Interviewer: The site on this target, an SH3 domain-containing protein from Hyphomicrobiales, mixes greasy side chains with acidic and basic ones across strands and loops. How does a minibinder cover the first kind without stranding the charges away from water?

The target sequence is: MAILLGSLFGSASGSEHVERSGLPIPRFASVKSTPANVRAGPGIGYPLRWTFVRRHLPVEILAEYENWRRIRDADGEEGWMLGALLSGRRTALVAPWSAAKPVRLRSRSKPNSAVNAVVEPRVLVMVDTCVGVWCYVRAETSAGYVRQTRLWGVYPDEKF

The starting binder is: MSLEEEQRRLEREYTAAVRAYNRDPTPANYRRVKELRERLNEVAEERGGEKQPPLKFDIPPDDQ

This is the structural model for those sequences.
Amino acid sequence: MAILLGSLFGSASGSEHVERSGLPIPRFASVKSTPANVRAGPGIGYPLRWTFVRRHLPVEILAEYENWRRIRDADGEEGWMLGALLSGRRTALVAPWSAAKPVRLRSRSKPNSAVNAVVEPRVLVMVDTCVGVWCYVRAETSAGYVRQTRLWGVYPDEKF
Amino acid sequence: MSLEEEQRRLEREYTAAVRAYNRDPTPANYRRVKELRERLNEVAEERGGEKQPPLKFDIPPDDQ
């Protein structure tokens, strides 16, 4: 009988499949798998609104229903997508606002420290850590500290 | 080939193009994803199907 109950955890996957994550709402997350459909409601019967085609795009999770998440993108558009298509990995878009200027990534988490790189608006970055008003971010060929207010994908004074 | 067969072929090519774009986000790979989505919309319309929704990318092309 010992062999059979080793599979109990596998066969009980539904009992541990909590529909709600237990994580804070709202929170930022990122697109894990593409293409990823976004729908008008929490179910496959709802009309498609758009499709994400770039991995790691940040989204803000606003609500949960079963395996579905209501999300908002950097342009303020909302819809529902499967939670399985999202990751807790933190990313951001650099200053995705209209008329934004390029942003400096700095060598230290202080004003006037040396500039490592200059990054164009809407560049996708991985966010390694945030403390105070600074985040350390990585783009494809550069990395550095940037003010949180220049990112879409982090909350004011968020720490991680 | 039938419209159904063409649509399935285009869907496979579209999925592959999205993967290629994510590995190497060049202007050419970006354009290929858009072109295949447009062709899928044309075939779906000819079959009486729904239009495909818009696509979301991280960086729009700079053509100014």

Designer: Every structure and binding outcome here comes from computed models of the complex, not from measurement. Initially, the binder's first helix lays Val18, Tyr21 and Asn22 against the target loops bearing Thr34, Val53 and Arg54. In the binder's tail loop, Pro54 and Lys56 form backbone hydrogen bonds with target Thr51, and Lys56 also with target Val53. That lysine's side chain pairs with target Asp73 and Asp75.

Interviewer: With that as the reference, what does p.Tyr30Phe+p.Asp62Glu do?

Designer: It is predicted to bind better and becomes the reference. Neither position, in the second helix and the tail, holds a lasting target contact before or after. Binder Val18 gains packing on target Pro35, and binder Lys56 a salt bridge to target Glu77, but how the mutations bring this about is unclear.

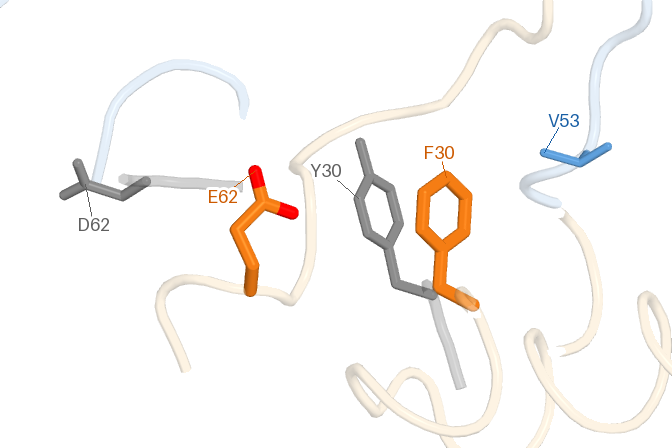
p.Tyr30Phe+p.Asp62Glu with target Val53, showing old side chains in gray, new ones in orange and target residues in blue. These views use one predicted model apiece and draw its polar contacts as dashes; the text goes by what most predictions agree on, which may be fewer bonds.

Interviewer: What about p.Phe57Pro+p.Ile59Pro in the tail?

Designer: The pair is predicted to destabilize the complex greatly. Binder Phe57 only grazes the target, whereas Ile59 rests on target Arg122 and Val123. The mutant has no reliable placement, perhaps because it loses that packing or two added prolines overconstrain the tail.

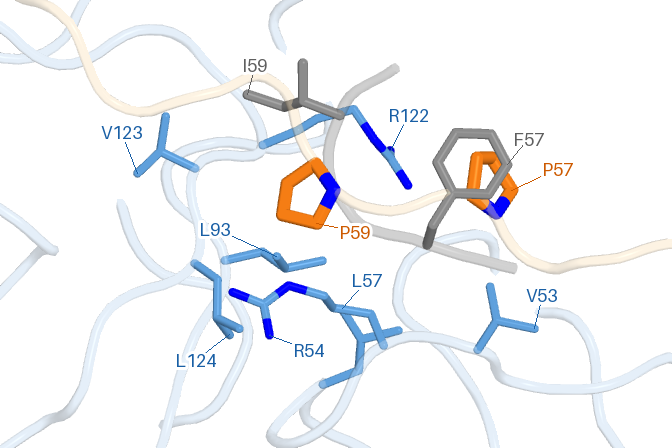
p.Phe57Pro+p.Ile59Pro with target Val53, Arg54, Arg122 and Val123.

Interviewer: And p.Tyr14Trp+p.Phe57Pro?

Designer: This design is predicted to stabilize the complex, so both mutations carry forward. In the first helix, Tyr14 touches target Pro35, while the larger Trp14 spans target Pro35 and Val53. Binder Pro57 settles against target Arg54, although binder Asp58 loses its salt bridge there. Better nonpolar coverage may explain the gain, but neither mutation is isolated.

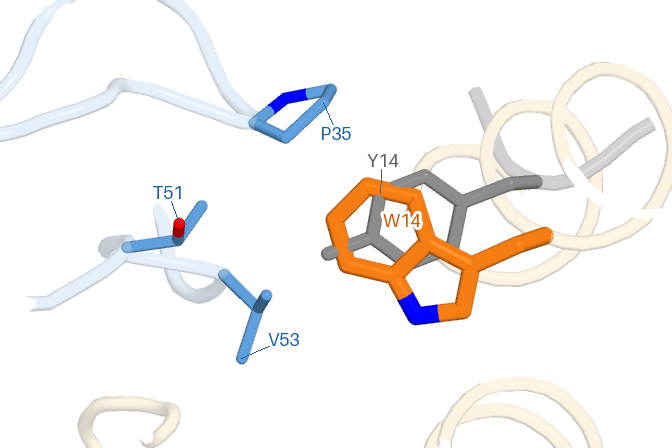
p.Tyr14Trp with target Pro35, Thr51 and Val53.

Interviewer: How does p.Tyr21Ser+p.Pro57Lys fare?

Designer: It is predicted to bind far worse, with no trustworthy pose. In the reference, binder Tyr21 covers target Val53 and Arg54, and binder Pro57 also meets that arginine. Serine probably leaves this surface bare, and lysine could bring like charges together.

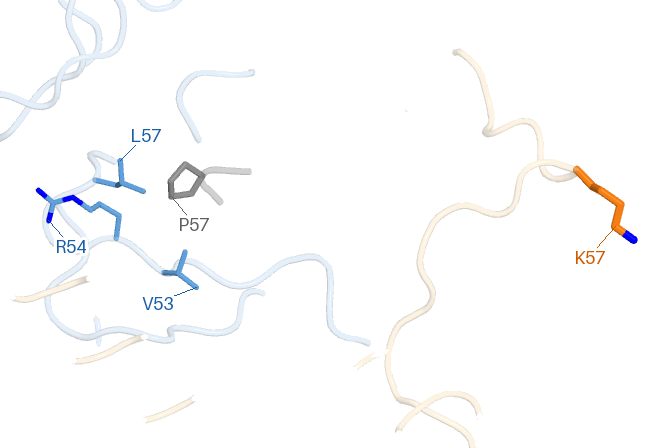
p.Pro57Lys laid onto the reference pose, with target Val53, Arg54 and Leu57.

Interviewer: What happens with p.Tyr21Gln+p.Pro57Tyr+p.Asp63Lys?

Designer: That is predicted to destabilize the complex severely. Binder Gln21 keeps none of the tyrosine's steady contacts, and binder Pro25 comes off target Arg54. Tyr57 lies on target Val53 instead of Arg54, while Lys63, replacing a free aspartate, merely brushes target Glu120. Uncovering the arginine is a plausible cause.

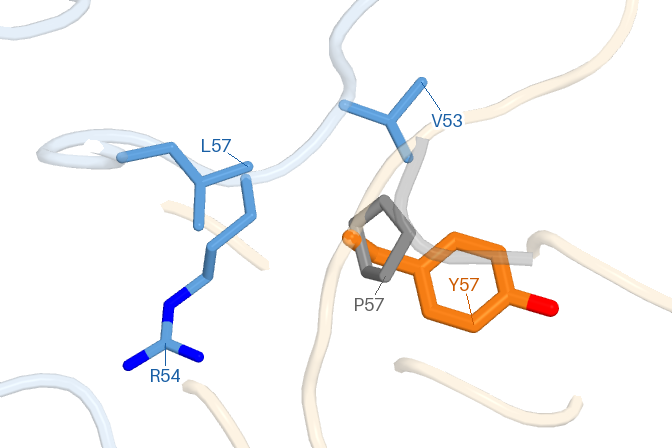
p.Pro57Tyr with target Val53, Arg54 and Leu57.

Interviewer: And the neighbouring helix mutations p.Tyr21Lys+p.Asn22Tyr?

Designer: The design is predicted to bind much worse and cannot be placed with confidence. Binder Asn22 hydrogen-bonds to target Thr34, Arg54 and nearby backbone, where a bulky ring may not fit. Lys21 also substitutes a positive charge for the ring lying against target Arg54.

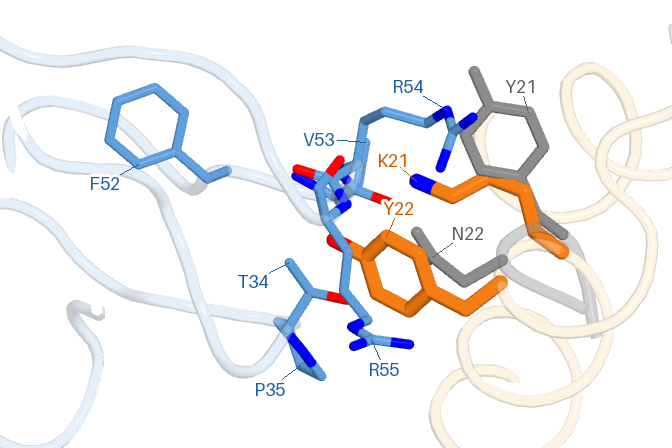
p.Tyr21Lys+p.Asn22Tyr laid onto the reference pose, with target Thr34, Val53, Arg54 and Arg55.

Interviewer: What of p.Pro53Tyr+p.Lys56Val+p.Gln64His?

Designer: Together they are predicted to destabilize the complex greatly, leaving the pose uncertain. Binder Pro53 normally sits on target Leu48 and Trp50, and Gln64 on target Glu120. Binder Lys56 stretches over target Trp50 and Phe52 to Asp73 and Glu77. Valine lacks that reach and charge, which likely contributes.

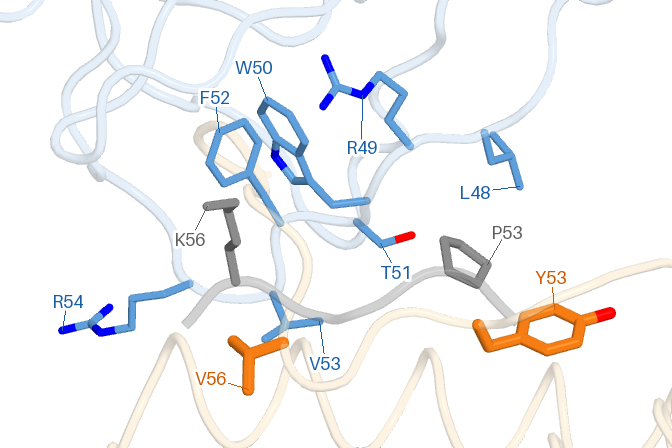
p.Pro53Tyr+p.Lys56Val laid onto the reference pose, with target Leu48, Trp50 and Phe52.

Interviewer: How about p.Thr15Glu+p.Asn22Thr in the first helix?

Designer: It is predicted to bind worse. Glu15 gives up threonine's faint touch on target Pro35. Thr22 still hydrogen-bonds to target Thr34 and leans on Arg55, but drops asparagine's other bonds, and binder Arg37 loses its bond to target Thr51. Which difference matters is unresolved.

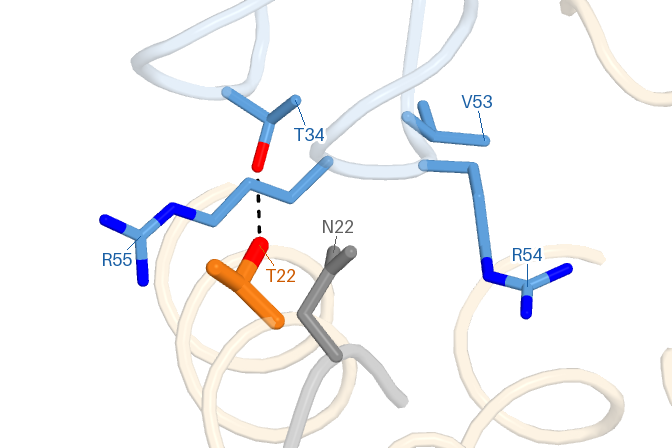
p.Asn22Thr with target Thr34, Val53, Arg54 and Arg55.

Interviewer: What does p.Pro25Gly+p.Lys56Glu+p.Glu62Asp give?

Designer: A design predicted to bind far worse, without a dependable pose. Glu56 would face the target acids that lysine pairs with, so repulsion is likely. Gly25 removes a loop ring resting on target Arg54, and Asp62 retains the negative charge that the reference holds near target Glu120.

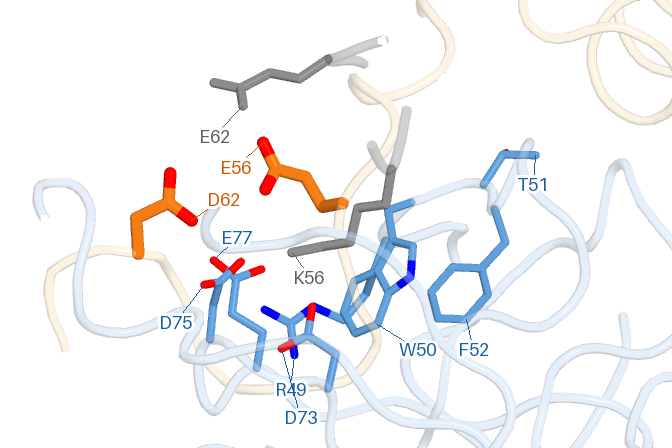
p.Lys56Glu+p.Glu62Asp laid onto the reference pose, with target Trp50, Asp73, Asp75 and Glu77.

Interviewer: And p.Lys56Phe+p.Pro57Gln?

Designer: These are predicted to destabilize the complex sharply, and no clear arrangement emerges. Phenylalanine could in principle contact target Trp50 and Phe52 as lysine does, but it cannot form the salt bridges. Giving up proline's contact with target Arg54 may add to the loss.

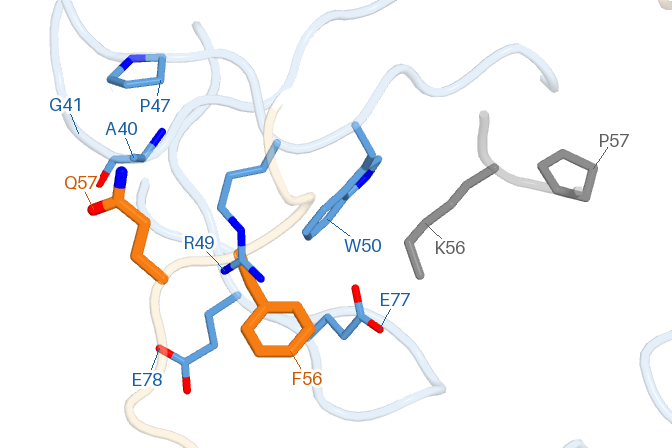
p.Lys56Phe+p.Pro57Gln laid onto the reference pose, with target Arg49, Trp50 and Glu77.

Interviewer: What about p.Val18Ile+p.Leu55Phe?

Designer: This one is predicted to bind much worse, its placement unresolved. Binder Val18 nestles among target Thr34, Pro35 and Val53, and binder Leu55 meets the same valine from the tail. Both replacements are hydrophobic but larger, suggesting crowding.

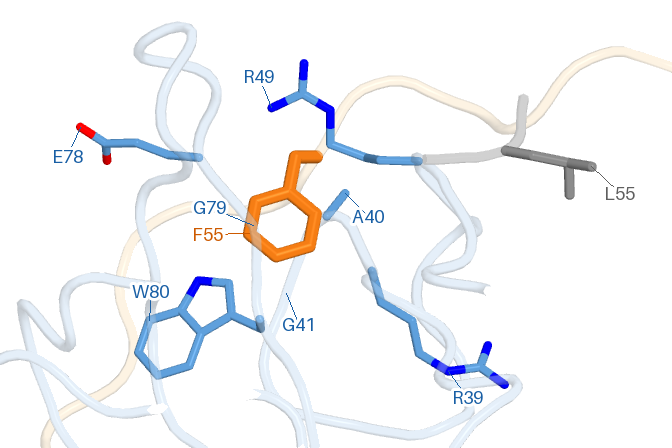
p.Leu55Phe laid onto the reference pose, with target Arg39, Arg49 and Trp80.

Interviewer: And p.Leu55Pro+p.Gln64Arg?

Designer: It is predicted to destabilize the complex greatly, with no convincing pose. Proline may forfeit leucine's packing on target Val53 and distort the hydrogen-bonded backbone on either side. Whether Arg64 could inherit glutamine's contact with target Glu120 is unknown.

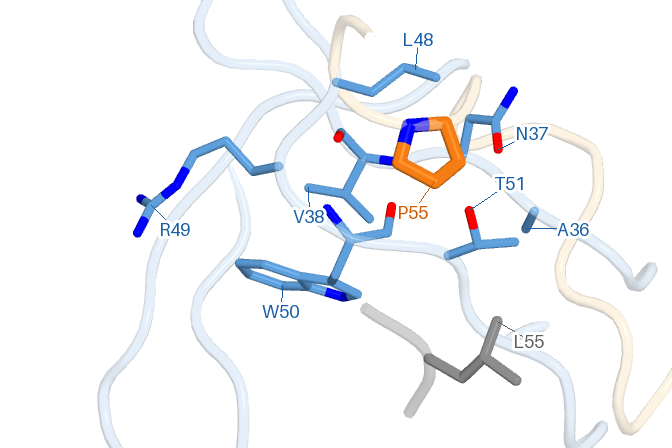
p.Leu55Pro laid onto the reference pose, with target Leu48, Trp50 and Thr51.

Interviewer: How does p.Asn22Gly+p.Gln52Tyr+p.Asp63Ala compare?

Designer: It is predicted to bind better and takes over as the reference. Gly22 abandons all of asparagine's hydrogen bonds to the target and just skims target Arg55. Binder tail positions 52 and 63 have no persistent contact before or after. The contacts do not explain the gain, but those hydrogen bonds appear dispensable in this combination.

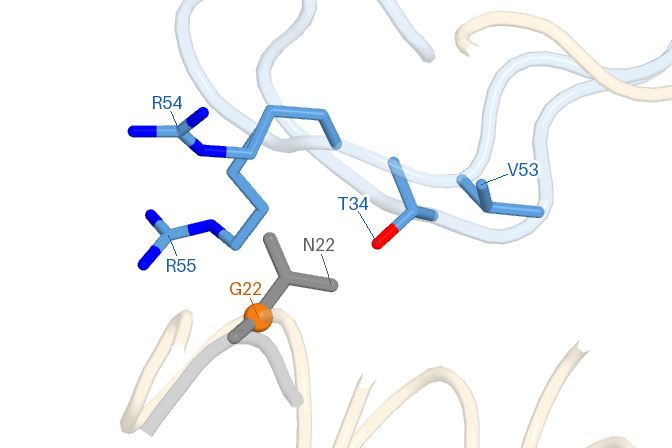
p.Asn22Gly with target Thr34, Val53, Arg54 and Arg55.

Interviewer: From there, what does p.Tyr21Trp+p.Lys56Gln do?

Designer: The pair is predicted to destabilize the complex severely, and the binder finds no reliable position. Neutral glutamine cannot replace lysine's salt bridges, now to target Asp73, Asp75 and Glu77. Tryptophan might also fit target Val53 and Arg54 less well than tyrosine.

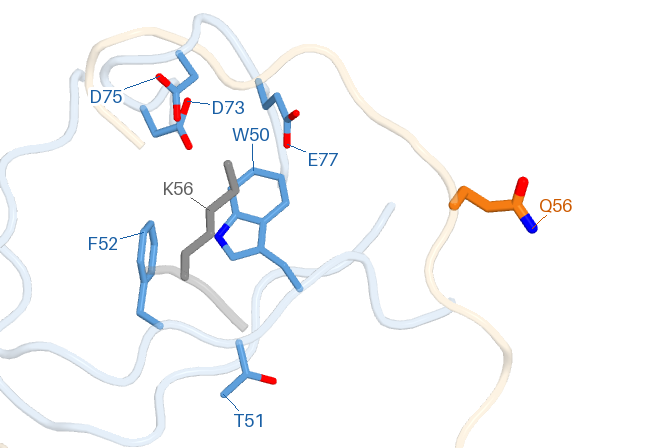
p.Lys56Gln laid onto the reference pose, with target Trp50, Asp73, Asp75 and Glu77.

Interviewer: And p.Gly22Ser+p.Pro25Arg+p.Phe30Tyr?

Designer: That design is predicted to bind far worse, in a shifted pose. Ser22 meets target Thr34 and Pro35 rather than Arg55, Tyr30 loses phenylalanine's light touch on target Val53, and binder Trp14 leaves its patch. Arg25 contacts target Arg54 as proline does, but their like charges may help displace the helix.

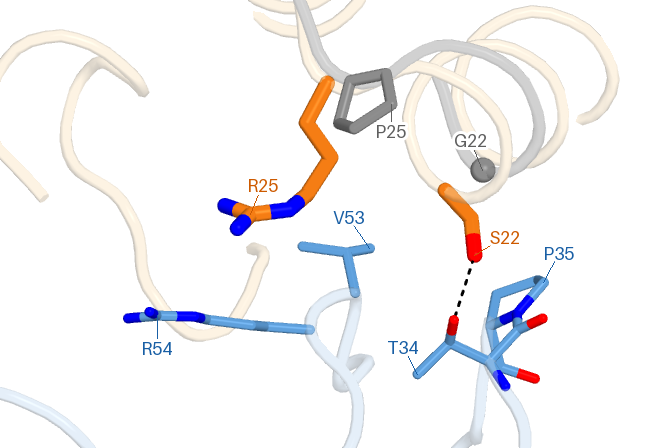
p.Gly22Ser+p.Pro25Arg, with the old binder laid onto the new pose, and target Thr34, Pro35, Val53 and Arg54.

Interviewer: What about p.Leu55Ile+p.Pro57Ser?

Designer: It is predicted to bind about equally well, so the reference stays. Ile55 preserves leucine's contact with target Val53. Ser57 only grazes target Arg54 and its surroundings, but binder Asp58 regains its salt bridge there and binder Pro60 meets target Arg122, possibly offsetting proline's lost packing.

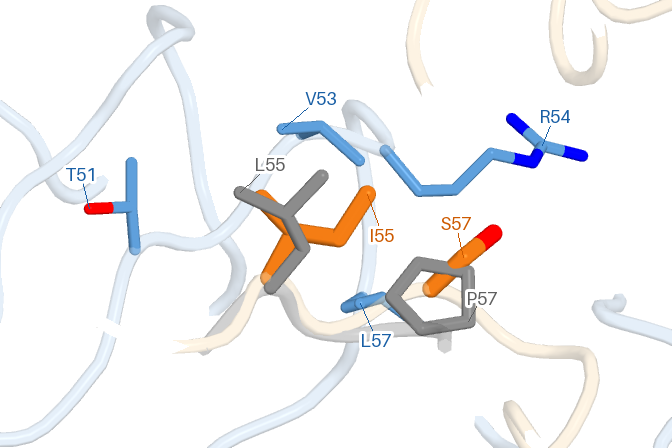
p.Leu55Ile+p.Pro57Ser with target Thr51, Val53, Arg54 and Leu57.

Interviewer: How does p.Gly22Asp+p.Arg37Gln+p.Pro54Tyr fare?

Designer: It is predicted to destabilize the complex greatly. Yet Asp22 turns a faint touch on target Arg55 into a salt bridge, and Tyr54 keeps proline's contacts while adding a hydrogen bond to target Glu77. Against that, Gln37 in the second helix no longer brushes target Thr51, and binder Trp14 loses target Val53. The new polar pairs may not repay the cost of shedding water and losing packing.

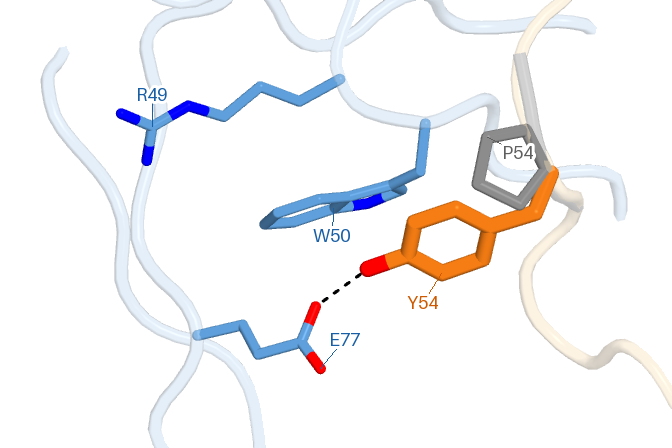
p.Pro54Tyr with target Arg49, Trp50 and Glu77.

Interviewer: And p.Val18Ile+p.Leu55Asn+p.Pro57Glu?

Designer: This is predicted to bind much worse, with no credible pose. All three original residues lie against target Val53 or Arg54. Polar Asn55 probably suits the valine poorly and Ile18 may crowd it, while any attraction between Glu57 and the arginine appears insufficient.

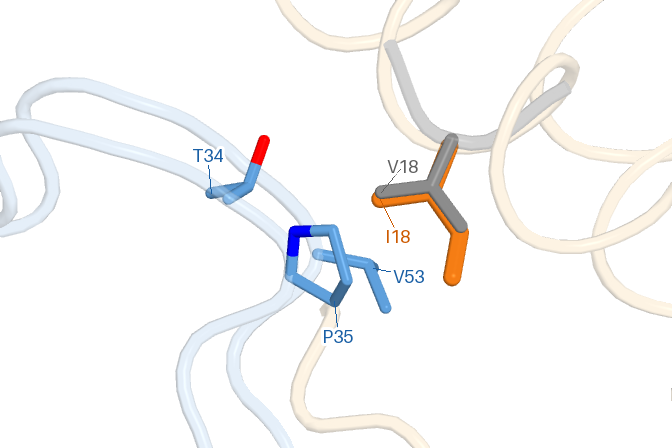
p.Val18Ile with target Thr34, Pro35 and Val53.

Interviewer: What happens with p.Arg19Ser+p.Phe30Met+p.Pro54Gly?

Designer: They are predicted to destabilize the complex sharply, and the pose moves. Gly54 keeps the backbone bond to target Thr51 but lacks proline's packing on target Trp50. Ser19 skims target Pro35 instead of Thr34, and Met30 loses a slight contact with target Val53. Binder Trp14 comes off target Pro35 and Val53, and new contacts, including binder Glu11 with target Arg39, apparently cannot compensate.

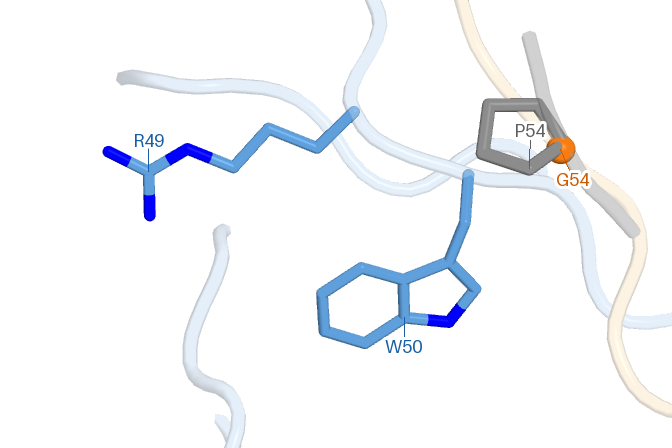
p.Pro54Gly with target Arg49 and Trp50.

Interviewer: Which design is best overall?

Designer: The one carrying p.Tyr14Trp+p.Asn22Gly+p.Tyr30Phe+p.Gln52Tyr+p.Phe57Pro+p.Asp62Glu+p.Asp63Ala. It is predicted to bind far better than the start, with a confidently modelled interface.

Its sequence is: MSLEEEQRRLEREWTAAVRAYGRDPTPANFRRVKELRERLNEVAEERGGEKYPPLKPDIPPEAQ

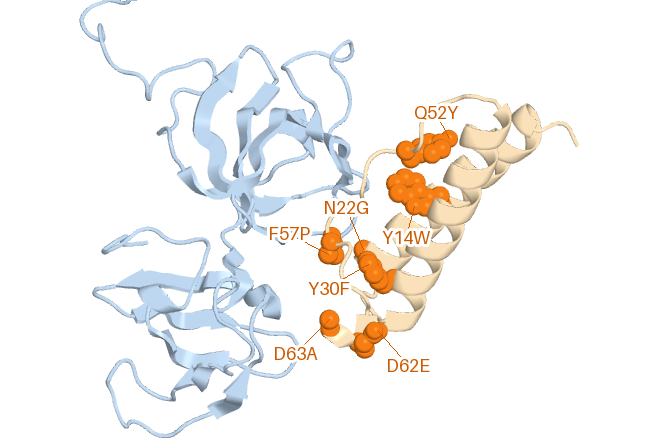
The whole final complex, with the target pale blue, the binder pale orange and side chains that differ from the start as orange spheres.

Interviewer: So what does this target want from a binder?

Designer: The predictions favor snug coverage of target Pro35, Val53 and Arg54. On the binder, that means a broad aromatic Trp14, compact Val18, Tyr21 and the uncharged ring of Pro25. Glycine at 22 belongs to the best combination, though its own contribution is unknown.

In the tail, they favor binder Pro53 and Pro54 against target Trp50, backbone pairing with target Thr51 and Val53, and leucine or isoleucine at binder 55. Binder 57 accepts proline, or serine alongside Ile55. Binder Lys56 supplies both a hydrocarbon stem for the target's aromatic rings and a positive tip for target Asp73, Asp75 and Glu77.

Every design replacing binder Tyr21 or Lys56 is predicted to bind far worse. The models also disfavor positive charge beside target Arg54, extra bulk at binder 18 and 55, and new polar contacts that come at the expense of Trp14's packing. Because every design combines mutations, these preferences for single positions remain inferences.